Sequence changes in a 71-residue minibinder against an HTH marR-type domain-containing protein

The binder covers a largely helical surface of an HTH marR-type domain-containing protein from Pseudomonadota. Greasy side chains form much of this surface, with arginines and a few acidic residues set among them. Proteins of the MarR family are typically DNA-binding transcription regulators. The structures and the changes in binding reported here were all computed with a prediction model; none were measured in the laboratory.

Target sequence: MKAADAELKDEDYAALAEFRFALRQFQAFSDDRATQMGLTPQQHQALLTLRAAPPEDATVGFVAKRLLLKPHSATGLVDRLEKLGMVTRYSTEADRRRAQLQLTPRALELLANLSAAHRDEIQRLRPLLDQLFTRFS

Starting binder sequence: MSKRERRERRRRKRLRKVIKLMREELEEAEKRLDEAEKNGESTSEVYIELYEFFDWFDEILAELQEEEEEQ

Predicted complex (target, then binder):
């Protein structure tokens, strides 16, 4: 390998900057959509976690574990979601020691809208990433 | 090789590895999204992973770019 092949050129830096800008655009798009619906990115992530969980596993502890949050932080996050009408708490006779969480119909509709929008953004990013891969191969 | 040239060579190698991982992860996520949609299944797990993945990518790219060489 030649020394010139190891050196980063102006075009390499420009390609990296362009891709990082596209990632920031994805973040801004996601944050803006979630904010328009009254959610932070972390709240959105919590709803996705609960959407995927079996009902018996849908607890504050599960959210803490999946999002790598301390228990207090996860409790506050869920409290906020409940206040926003996205989650309800309930206890079953089977497990009174842990409140279980249920997504509301409003939360399910919100997630469907956000999922579709994220899919389009992922497809936009793919050719930019392929260009980077080719450039740095 | 100068110290500067050695640093650039190392940075390019790390970028290549990270970009390869990013591409592989995105391809896998796209396959899982397609399968979930085709089967009428939830896409939530894939989006959780992608959200974490994009945060990780941005942090890695920022770390590898020249601005952080202020170290």
């Amino acid at each position: 390998m030649k020394a010139a092949d190891a050196e980063l050129k102006d075009e390499d830096y420009a390609a990296l900057a362009e891709f990082r800008f596209a990632l920031r655009q994805f973040q801004a798009f996601s944050d803006d959509r979630a904010t328009q619906m009254g959610l932070t990115p972390q709240q959105h992530q919590a709803l996705l976690t609960l959407r995927a969980a079996p009902p018996e596993d849908a607890t504050v502890g599960f959210v803490a574990k999946r999002l790598l949050l301390k228990p207090h932080s996860a409790t506050g996050l869920v409290d906020r979601l409940e206040k926003l009408g996205m989650v309800t708490r309930y206890s079953t006779e089977a497990d009174r020691r842990r409140a279980q969480l249920q997504l509301t119909p409003r939360a399910l509709e919100l997630l469907a809208n956000l999922s579709a929008a994220h899919r389009d953004e992922i497809q936009r990013l793919r050719p930019l990433l392929d260009q980077l891969f080719t450039r740095f191969s | 090789m100068s110290k500067r040239e050695r640093r650039e060579r190392r940075r390019r190698k790390r970028l290549r590895k990270v970009i390869k991982l990013m591409r592989e992860e995105l391809e896998e996520a796209e396959k899982r999204l397609d399968e979930a949609e085709k089967n009428g299944e939830s896409t939530s797990e894939v989006y959780i992973e992608l959200y974490e993945f994009f945060d990780w990518f941005d942090e890695i790219l920022a770390e590898l770019q020249e601005e952080e060489e202020e170290q």

Two binder helices make the contacts. In the starting design, helix 1 ran along target residues Leu8, Leu129, Leu132, Phe133 and Phe136, and its acidic residues Glu27, Glu30, Asp34 and Glu37 paired with target Arg126 and Arg119. Helix 2 covered target Leu23, Phe26, Leu48, Ser115 and His118, with binder Asp58 paired to target Arg20. Each trial below was compared with the best design so far, called the baseline. Changes were carried forward only when the whole set was predicted to bind better.

Trial 1. Predicted affinity after L15A + R23H stood above that of the baseline, and both changes were carried forward. Both positions lie on helix 1. Leu15 had packed against target Leu8, Leu16 and Phe136, whereas Ala15 kept only Phe136. Arg23 had packed on target Leu129 and Phe133 and formed a salt bridge with Asp130; His23 kept the packing and replaced the salt bridge with a hydrogen bond to Asp130. Binder Arg9 also gained contacts with target Asp5. A possible reason is that the smaller Ala15 let the helix settle differently, but the two changes were not separated.

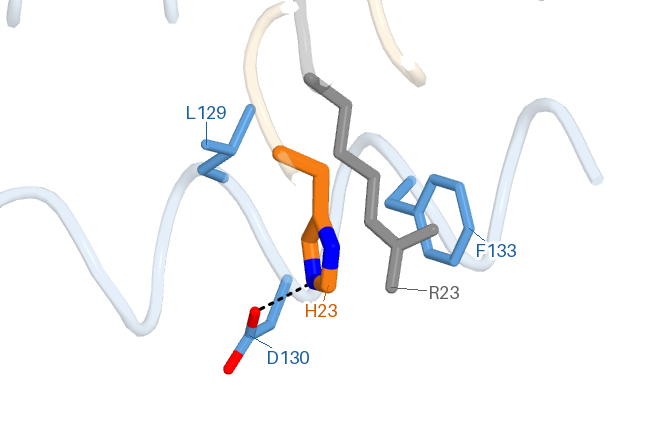
Close-up of R23H with target Leu129, Asp130 and Phe133; the old side chain is gray, the new one orange and the target residues blue. The close-ups each come from a single predicted structure, whose polar contacts are dashed; the text follows the consensus of the predictions, so the two can differ.

Trial 2. In terms of predicted binding, R16L + E30L was a large step backward from the baseline, which was retained. Binder Arg16 had packed on target Ala4 and Phe136 and hydrogen-bonded to the backbone of Ala4; Leu16 held only Phe136. Binder Glu30 had formed a salt bridge with target Arg126, while Leu30 could only pack on Arg126 and Ile122. Binder Leu33 also lost its contact with target Arg119. The loss of polar and charged partners probably mattered, though the share of each change is unknown.

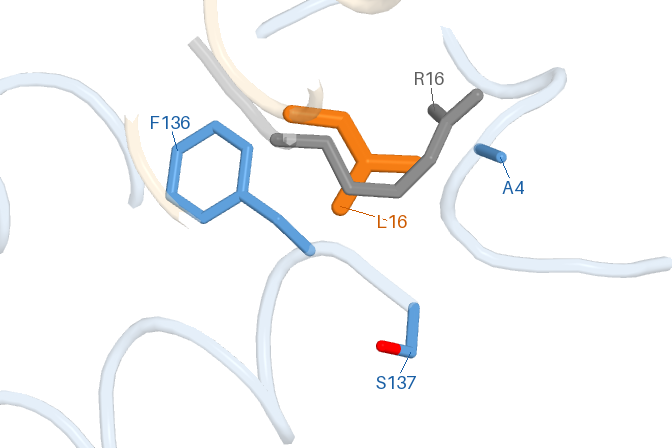
Close-up of R16L with target Ala4, Phe136 and Ser137.

Trial 3. Our model estimated that R12Q + R16L strongly diminished binding, and the baseline stayed in place. Arg12, near the start of helix 1, had packed on target Ala6, Leu8 and Phe136, paired with Asp12 and hydrogen-bonded to the backbone of Arg135. Gln12 kept no more than a marginal contact with Phe136. Leu16 again held Phe136 without the link to Ala4, and binder Arg9 lost its contacts with target Asp5. Gln12 gave up nearly all the packing at its position, a likely contributor, but R16L was present as well.

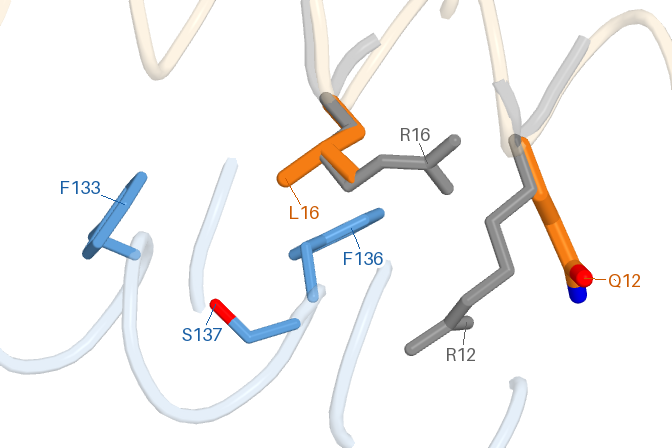
Close-up of R12Q and R16L with target Phe133, Phe136 and Ser137, the old binder laid onto the new pose.

Trial 4. Predicted affinity after Y47R stood far below that of the baseline, so Tyr47 was kept. This residue, near the start of helix 2, had packed on target Phe26, Leu48, Ser115 and His118 and hydrogen-bonded to Ser30 and His118. The model could not place the Arg47 variant reliably, so no new contacts can be described. A positive charge is probably a poor match for a site lined by Phe26 and Leu48.

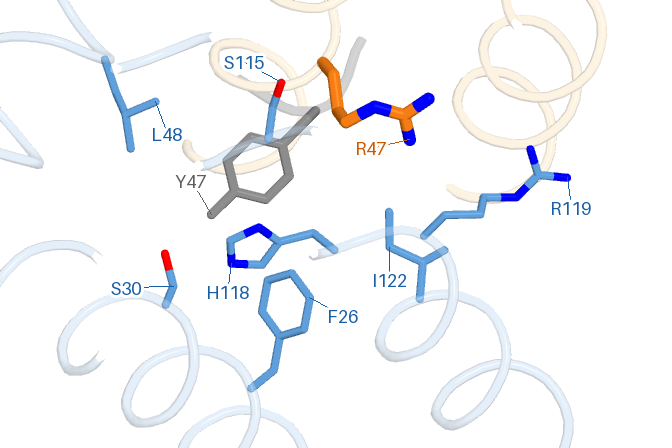
Close-up of Y47R with target Phe26, Ser30, Leu48, Ser115, His118, Arg119 and Ile122, the variant laid onto the earlier design's pose.

Trial 5. In terms of predicted binding, I19L + M22L + E37W + F57Y was a large step backward from the baseline, which was retained. On helix 1, Ile19 had packed on target Leu132, Phe133 and Phe136, Met22 on Leu129, and Glu37 had paired with Arg119. On helix 2, Phe57 had packed on target Phe19 and Leu23. The variant had no dependable predicted pose, so its contacts cannot explain the result. Loss of the negative charge facing Arg119 may have contributed, but four changes were made together and none can be singled out.

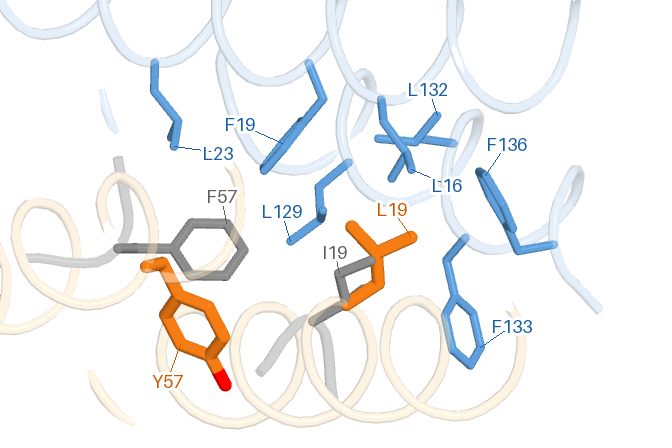
Close-up of I19L and F57Y with target Leu16, Phe19, Leu23, Leu129, Leu132, Phe133 and Phe136.

Trial 6. Our model estimated that M22E + Q65M boosted binding, and both changes entered the baseline. Glu22 packed on target Leu129 as Met22 had. Near the end of helix 2, Gln65 had packed on target Tyr13 and hydrogen-bonded to its backbone and to Arg20. Met65 gave up those hydrogen bonds, kept Tyr13 and added Leu16 and Ala17. A nonpolar side chain plausibly suits that pair better than an amide does, although the contribution of M22E was not isolated.

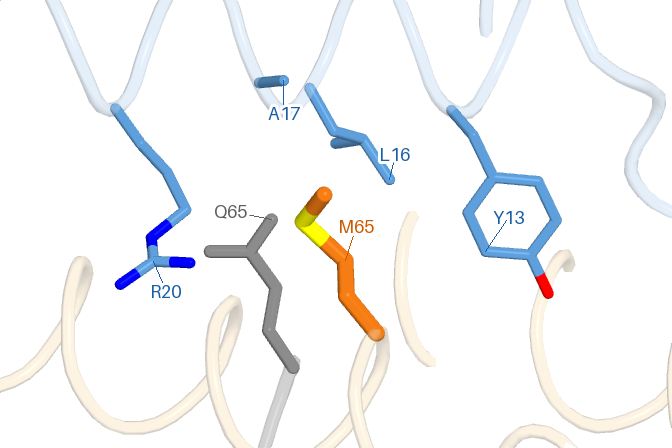
Close-up of Q65M with target Tyr13, Leu16, Ala17 and Arg20.

Trial 7. Predicted affinity after R16V + S42E + F54M + E68L stood below that of the baseline, which was left unchanged. Arg16 had formed a salt bridge with target Asp5 and packed on Phe136 and Ser137; Val16 kept only Phe136. Glu42, in the loop between the helices, gained a salt bridge with target Arg51, and Leu68 packed on Tyr13. Met54 touched the same residues as Phe54 had: Leu23, Phe26 and Leu125. Nearby, binder Thr43 and Ser44 lost contacts. The missing charge pair with Asp5 may have outweighed the gains, but the four changes cannot be separated.

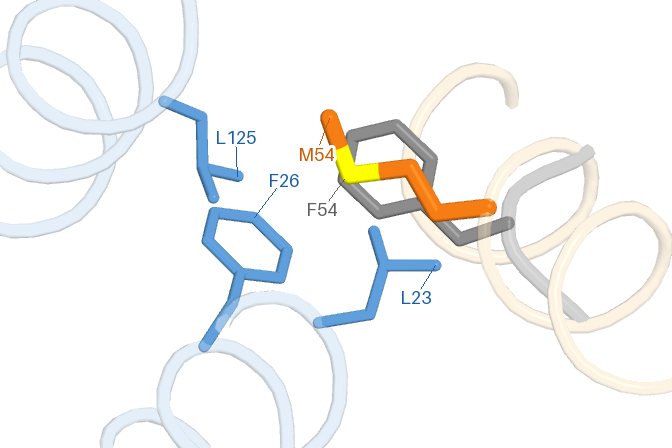
Close-up of F54M with target Leu23, Phe26 and Leu125.

Trial 8. In terms of predicted binding, E45K + Y47F was neither a gain nor a loss relative to the baseline, and neither change was adopted. Glu45 had made only marginal contact with target Ala52; Lys45 packed on Arg51, placing two positive charges close together. Tyr47 had hydrogen-bonded to the backbone of target Ser115 and packed on Ser115, His118 and Ile122. Phe47 lost the hydrogen bond and Ile122 but gained Phe26. The aromatic ring preserved most of the packing, which may have offset the losses.

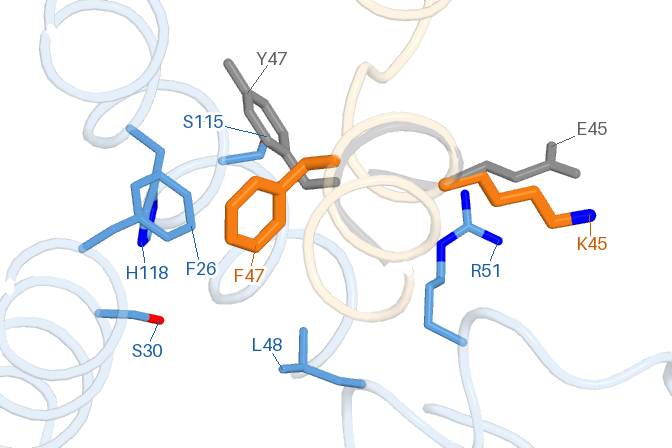
Close-up of Y47F and E45K with target Phe26, Ser30, Leu48, Arg51, Ser115 and His118, the old binder laid onto the new pose.

Trial 9. Our model estimated that Y51F boosted binding, and Phe51 joined the baseline. Tyr51, on helix 2, had packed on target Phe26, Ser30 and His118 and hydrogen-bonded to Ser30 and His118. Phe51 lost both hydrogen bonds and the Ser30 contact, kept Phe26 and His118, and gained Leu48. As the only change made, it accounts for the predicted gain. The likely reason is that a fully nonpolar ring is a better match for Phe26 and Leu48.

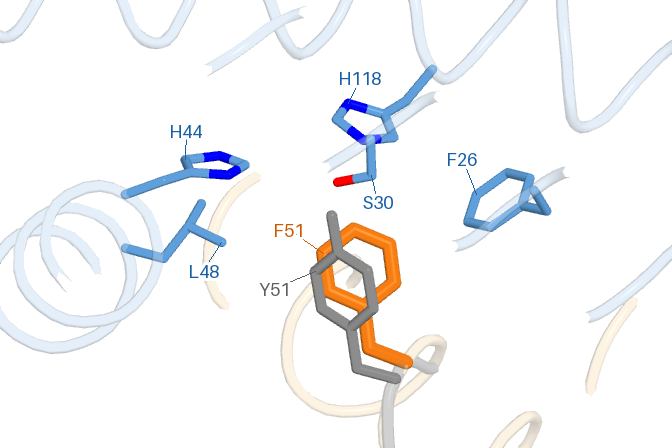
Close-up of Y51F with target Phe26, Ser30, His44, Leu48 and His118.

Trial 10. Predicted affinity after I48L + A62G stood level with that of the baseline, which was kept. Both changes lie on helix 2. Binder Ile48 had packed on target Leu48, and so did the leucine that replaced it. Position 62 made only marginal contact with target Arg20 before and after. Leucine and isoleucine are similar in size and polarity, consistent with the small effect.

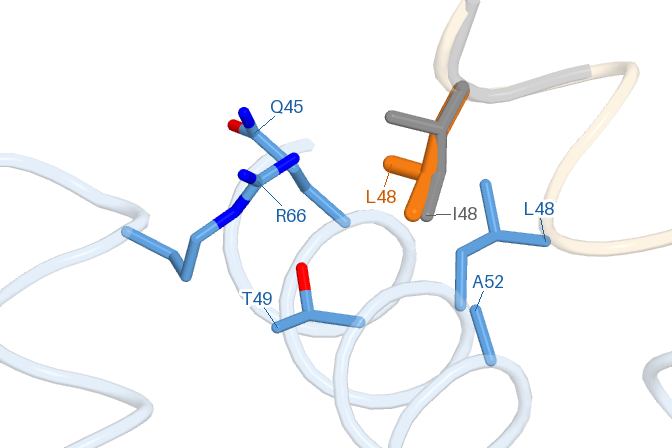
Close-up of I48L with target Gln45, Leu48, Thr49, Ala52 and Arg66.

Trial 11. In terms of predicted binding, E27T was neither a gain nor a loss relative to the baseline, and Glu27 was retained. In this baseline, Glu27 on helix 1 made only marginal contact with target Arg126. Thr27 formed a hydrogen bond to Arg126, and binder His23 gained one as well. These polar contacts may have made up for the lost negative charge.

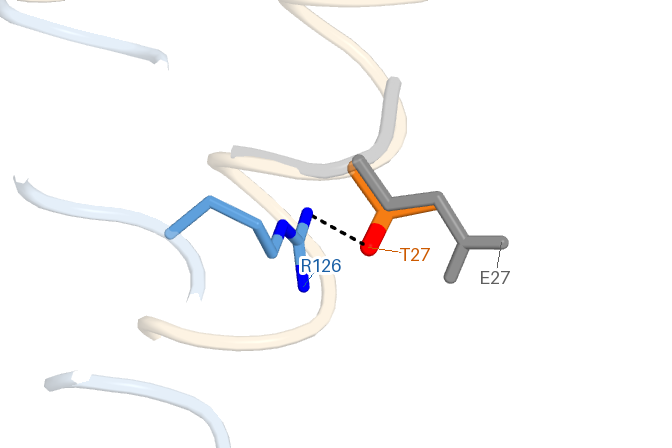
Close-up of E27T with target Arg126.

Trial 12. Our model estimated that R12Y + S42D + Y47M + I48L boosted binding, and all four changes were carried forward. Tyr12 gave up the salt bridge with target Asp12 and the hydrogen bonds to the backbone of Ala3 and Arg135, but still packed on Ala6, Glu7, Leu8 and Phe136. Asp42 added a salt bridge with Arg51. Met47 lost its hydrogen bonds to the backbone of Ser115 and Arg119 while holding Ser115, His118 and Ile122, and binder Leu48 packed on target Leu48 as before. Binder Phe51 also gained Ser30 and His44. An aromatic ring at position 12 plausibly suits Leu8 and Phe136, but the gain belongs to the set as a whole.

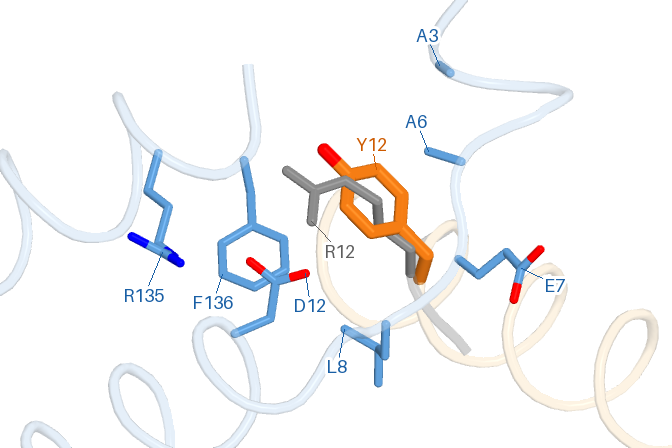
Close-up of R12Y with target Ala3, Ala6, Glu7, Leu8, Asp12, Arg135 and Phe136.

Trial 13. Predicted affinity after S44V + F57W stood far below that of the baseline, which was retained. Ser44, at the start of helix 2, had packed on target Arg51. Val44 kept that contact, added Leu111 and Ala112, and made a hydrogen bond from its own backbone to Ser115. Trp57 kept Phe19, lost Leu132 and gained Leu23 and Leu129. Elsewhere, binder Leu61 lost target Leu16, and Phe51 lost His44. The new contacts at the changed positions do not explain so large a drop; the bulk of tryptophan may have disturbed its neighbors.

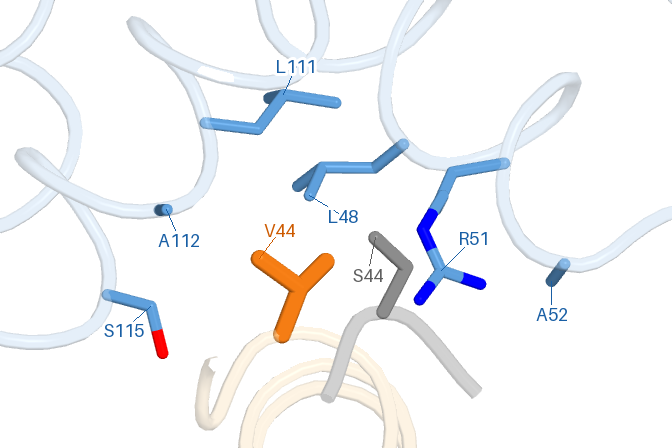
Close-up of S44V with target Leu48, Arg51, Ala52, Leu111, Ala112 and Ser115.

Trial 14. In terms of predicted binding, H23Y + L61E was a large step backward from the baseline, which stayed as it was. Tyr23 still packed on target Leu129, Asp130 and Phe133 but lost the hydrogen bond to Asp130. On helix 2, Leu61 had packed on target Leu16 and Arg20, and Glu61 kept only Arg20. Binder Arg9 also lost its packing on target Asp5 and Glu7. Putting a charged side chain where leucine had met Leu16 was probably unfavorable, though H23Y may share the blame.

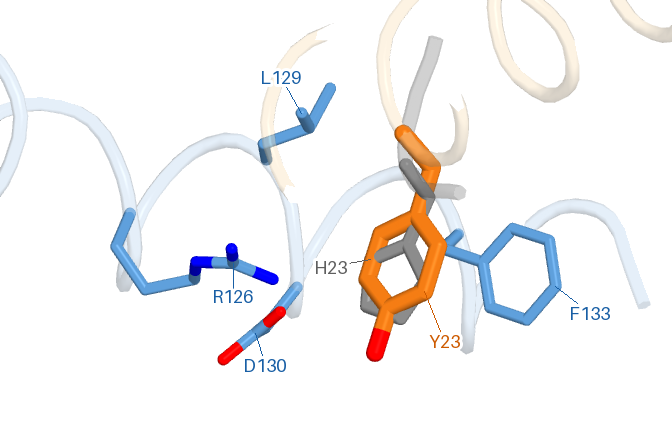
Close-up of H23Y with target Arg126, Leu129, Asp130 and Phe133.

Trial 15. Our model estimated that L61P strongly diminished binding, and Leu61 was retained. Leu61 had packed on target Leu16 and Arg20. No trustworthy placement was obtained for the Pro61 variant, so its contacts cannot be compared. Proline generally disrupts a helix when placed within it, which is the likeliest reason here.

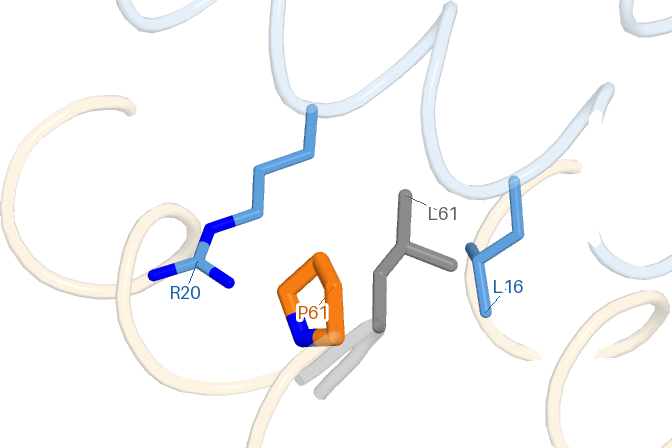
Close-up of L61P with target Leu16 and Arg20.

Trial 16. Predicted affinity after D55N stood level with that of the baseline, and Asp55 was kept. This helix 2 residue made only marginal contact with target Gln27, and Asn55 did the same. Because Gln27 is uncharged, removing the negative charge probably cost little.

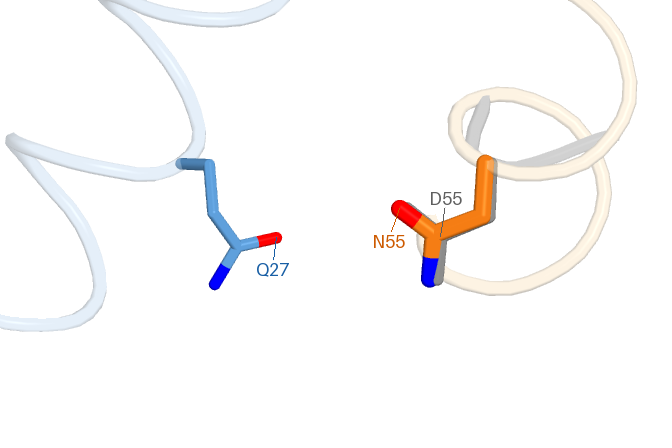
Close-up of D55N with target Gln27.

Trial 17. In terms of predicted binding, S44G + F57W was a large step backward from the baseline, which was retained. Gly44, having no side chain, kept only a marginal contact with target Arg51. Trp57 again held Phe19, lost Leu132 and gained Leu23 and Leu129. Binder Ile19 lost Phe136, and Met47 lost Ser115. F57W had now accompanied two different changes at position 44, with a large predicted loss each time. That makes the bulkier ring a plausible cause, though it was never tested alone.

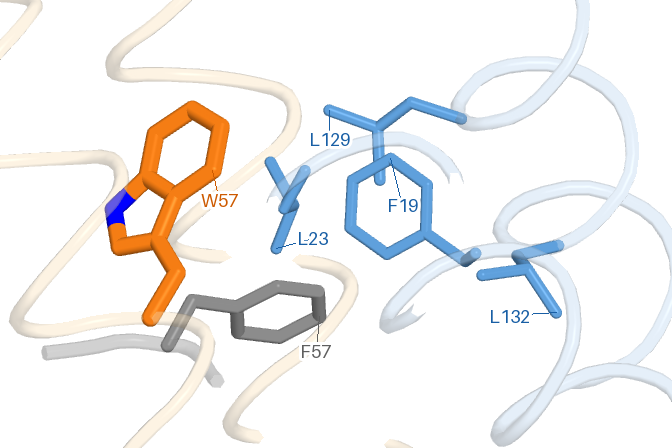
Close-up of F57W with target Phe19, Leu23, Leu129 and Leu132.

The best design overall was therefore the baseline set in trial 12. It carries L15A, R23H, M22E, Q65M, Y51F, R12Y, S42D, Y47M and I48L, and its predicted binding is far better than that of the starting design.

Final binder sequence: MSKRERRERRRYKRARKVIKLEHEELEEAEKRLDEAEKNGEDTSEVMLELFEFFDWFDEILAELMEEEEEQ

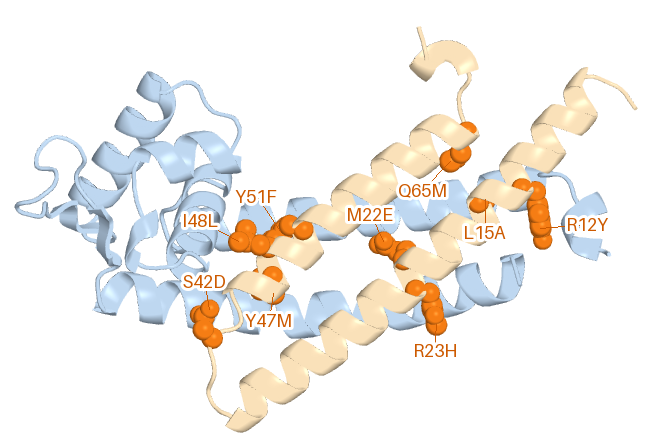
The whole final complex, with the target pale blue, the binder pale orange and the side chains that differ from the start shown as orange spheres.

What the predictions favor for this target is a nonpolar core flanked by matched charges. On helix 2, position 51 calls for phenylalanine against target Phe26, Leu48 and His118, the clearest single gain. Position 47 accepted phenylalanine or methionine within sets that did not lose, but arginine alone was strongly unfavorable. Position 61 favors leucine against target Leu16; proline should be avoided, and glutamate is doubtful. Phenylalanine is the safer choice at position 57, since tyrosine and tryptophan appeared only in losing sets. Methionine at position 65 suits target Tyr13, Leu16 and Ala17, though it arrived together with M22E.

On helix 1, Ile19 and Leu26 supply nonpolar contacts to the target's Leu129, Leu132, Phe133 and Phe136. Position 12 seems to need a side chain that keeps its packing on Leu8 and Phe136, as tyrosine did and glutamine did not. Arginine is the cautious choice at position 16, because every set replacing it with leucine or valine lost. Histidine at position 23 combines packing with a hydrogen bond to target Asp130.

Acidic residues belong opposite the target's arginines: Glu30 facing Arg126, Asp34 and Glu37 facing Arg119, and Asp58 facing Arg20. Asp42 facing Arg51 fits the same pattern, although glutamate there came in a losing set. Positions 27 and 55 each tolerated a single change, so they offer room to vary. The main things to avoid are charge in the nonpolar core, proline within helix 2 and the loss of acids that face arginines.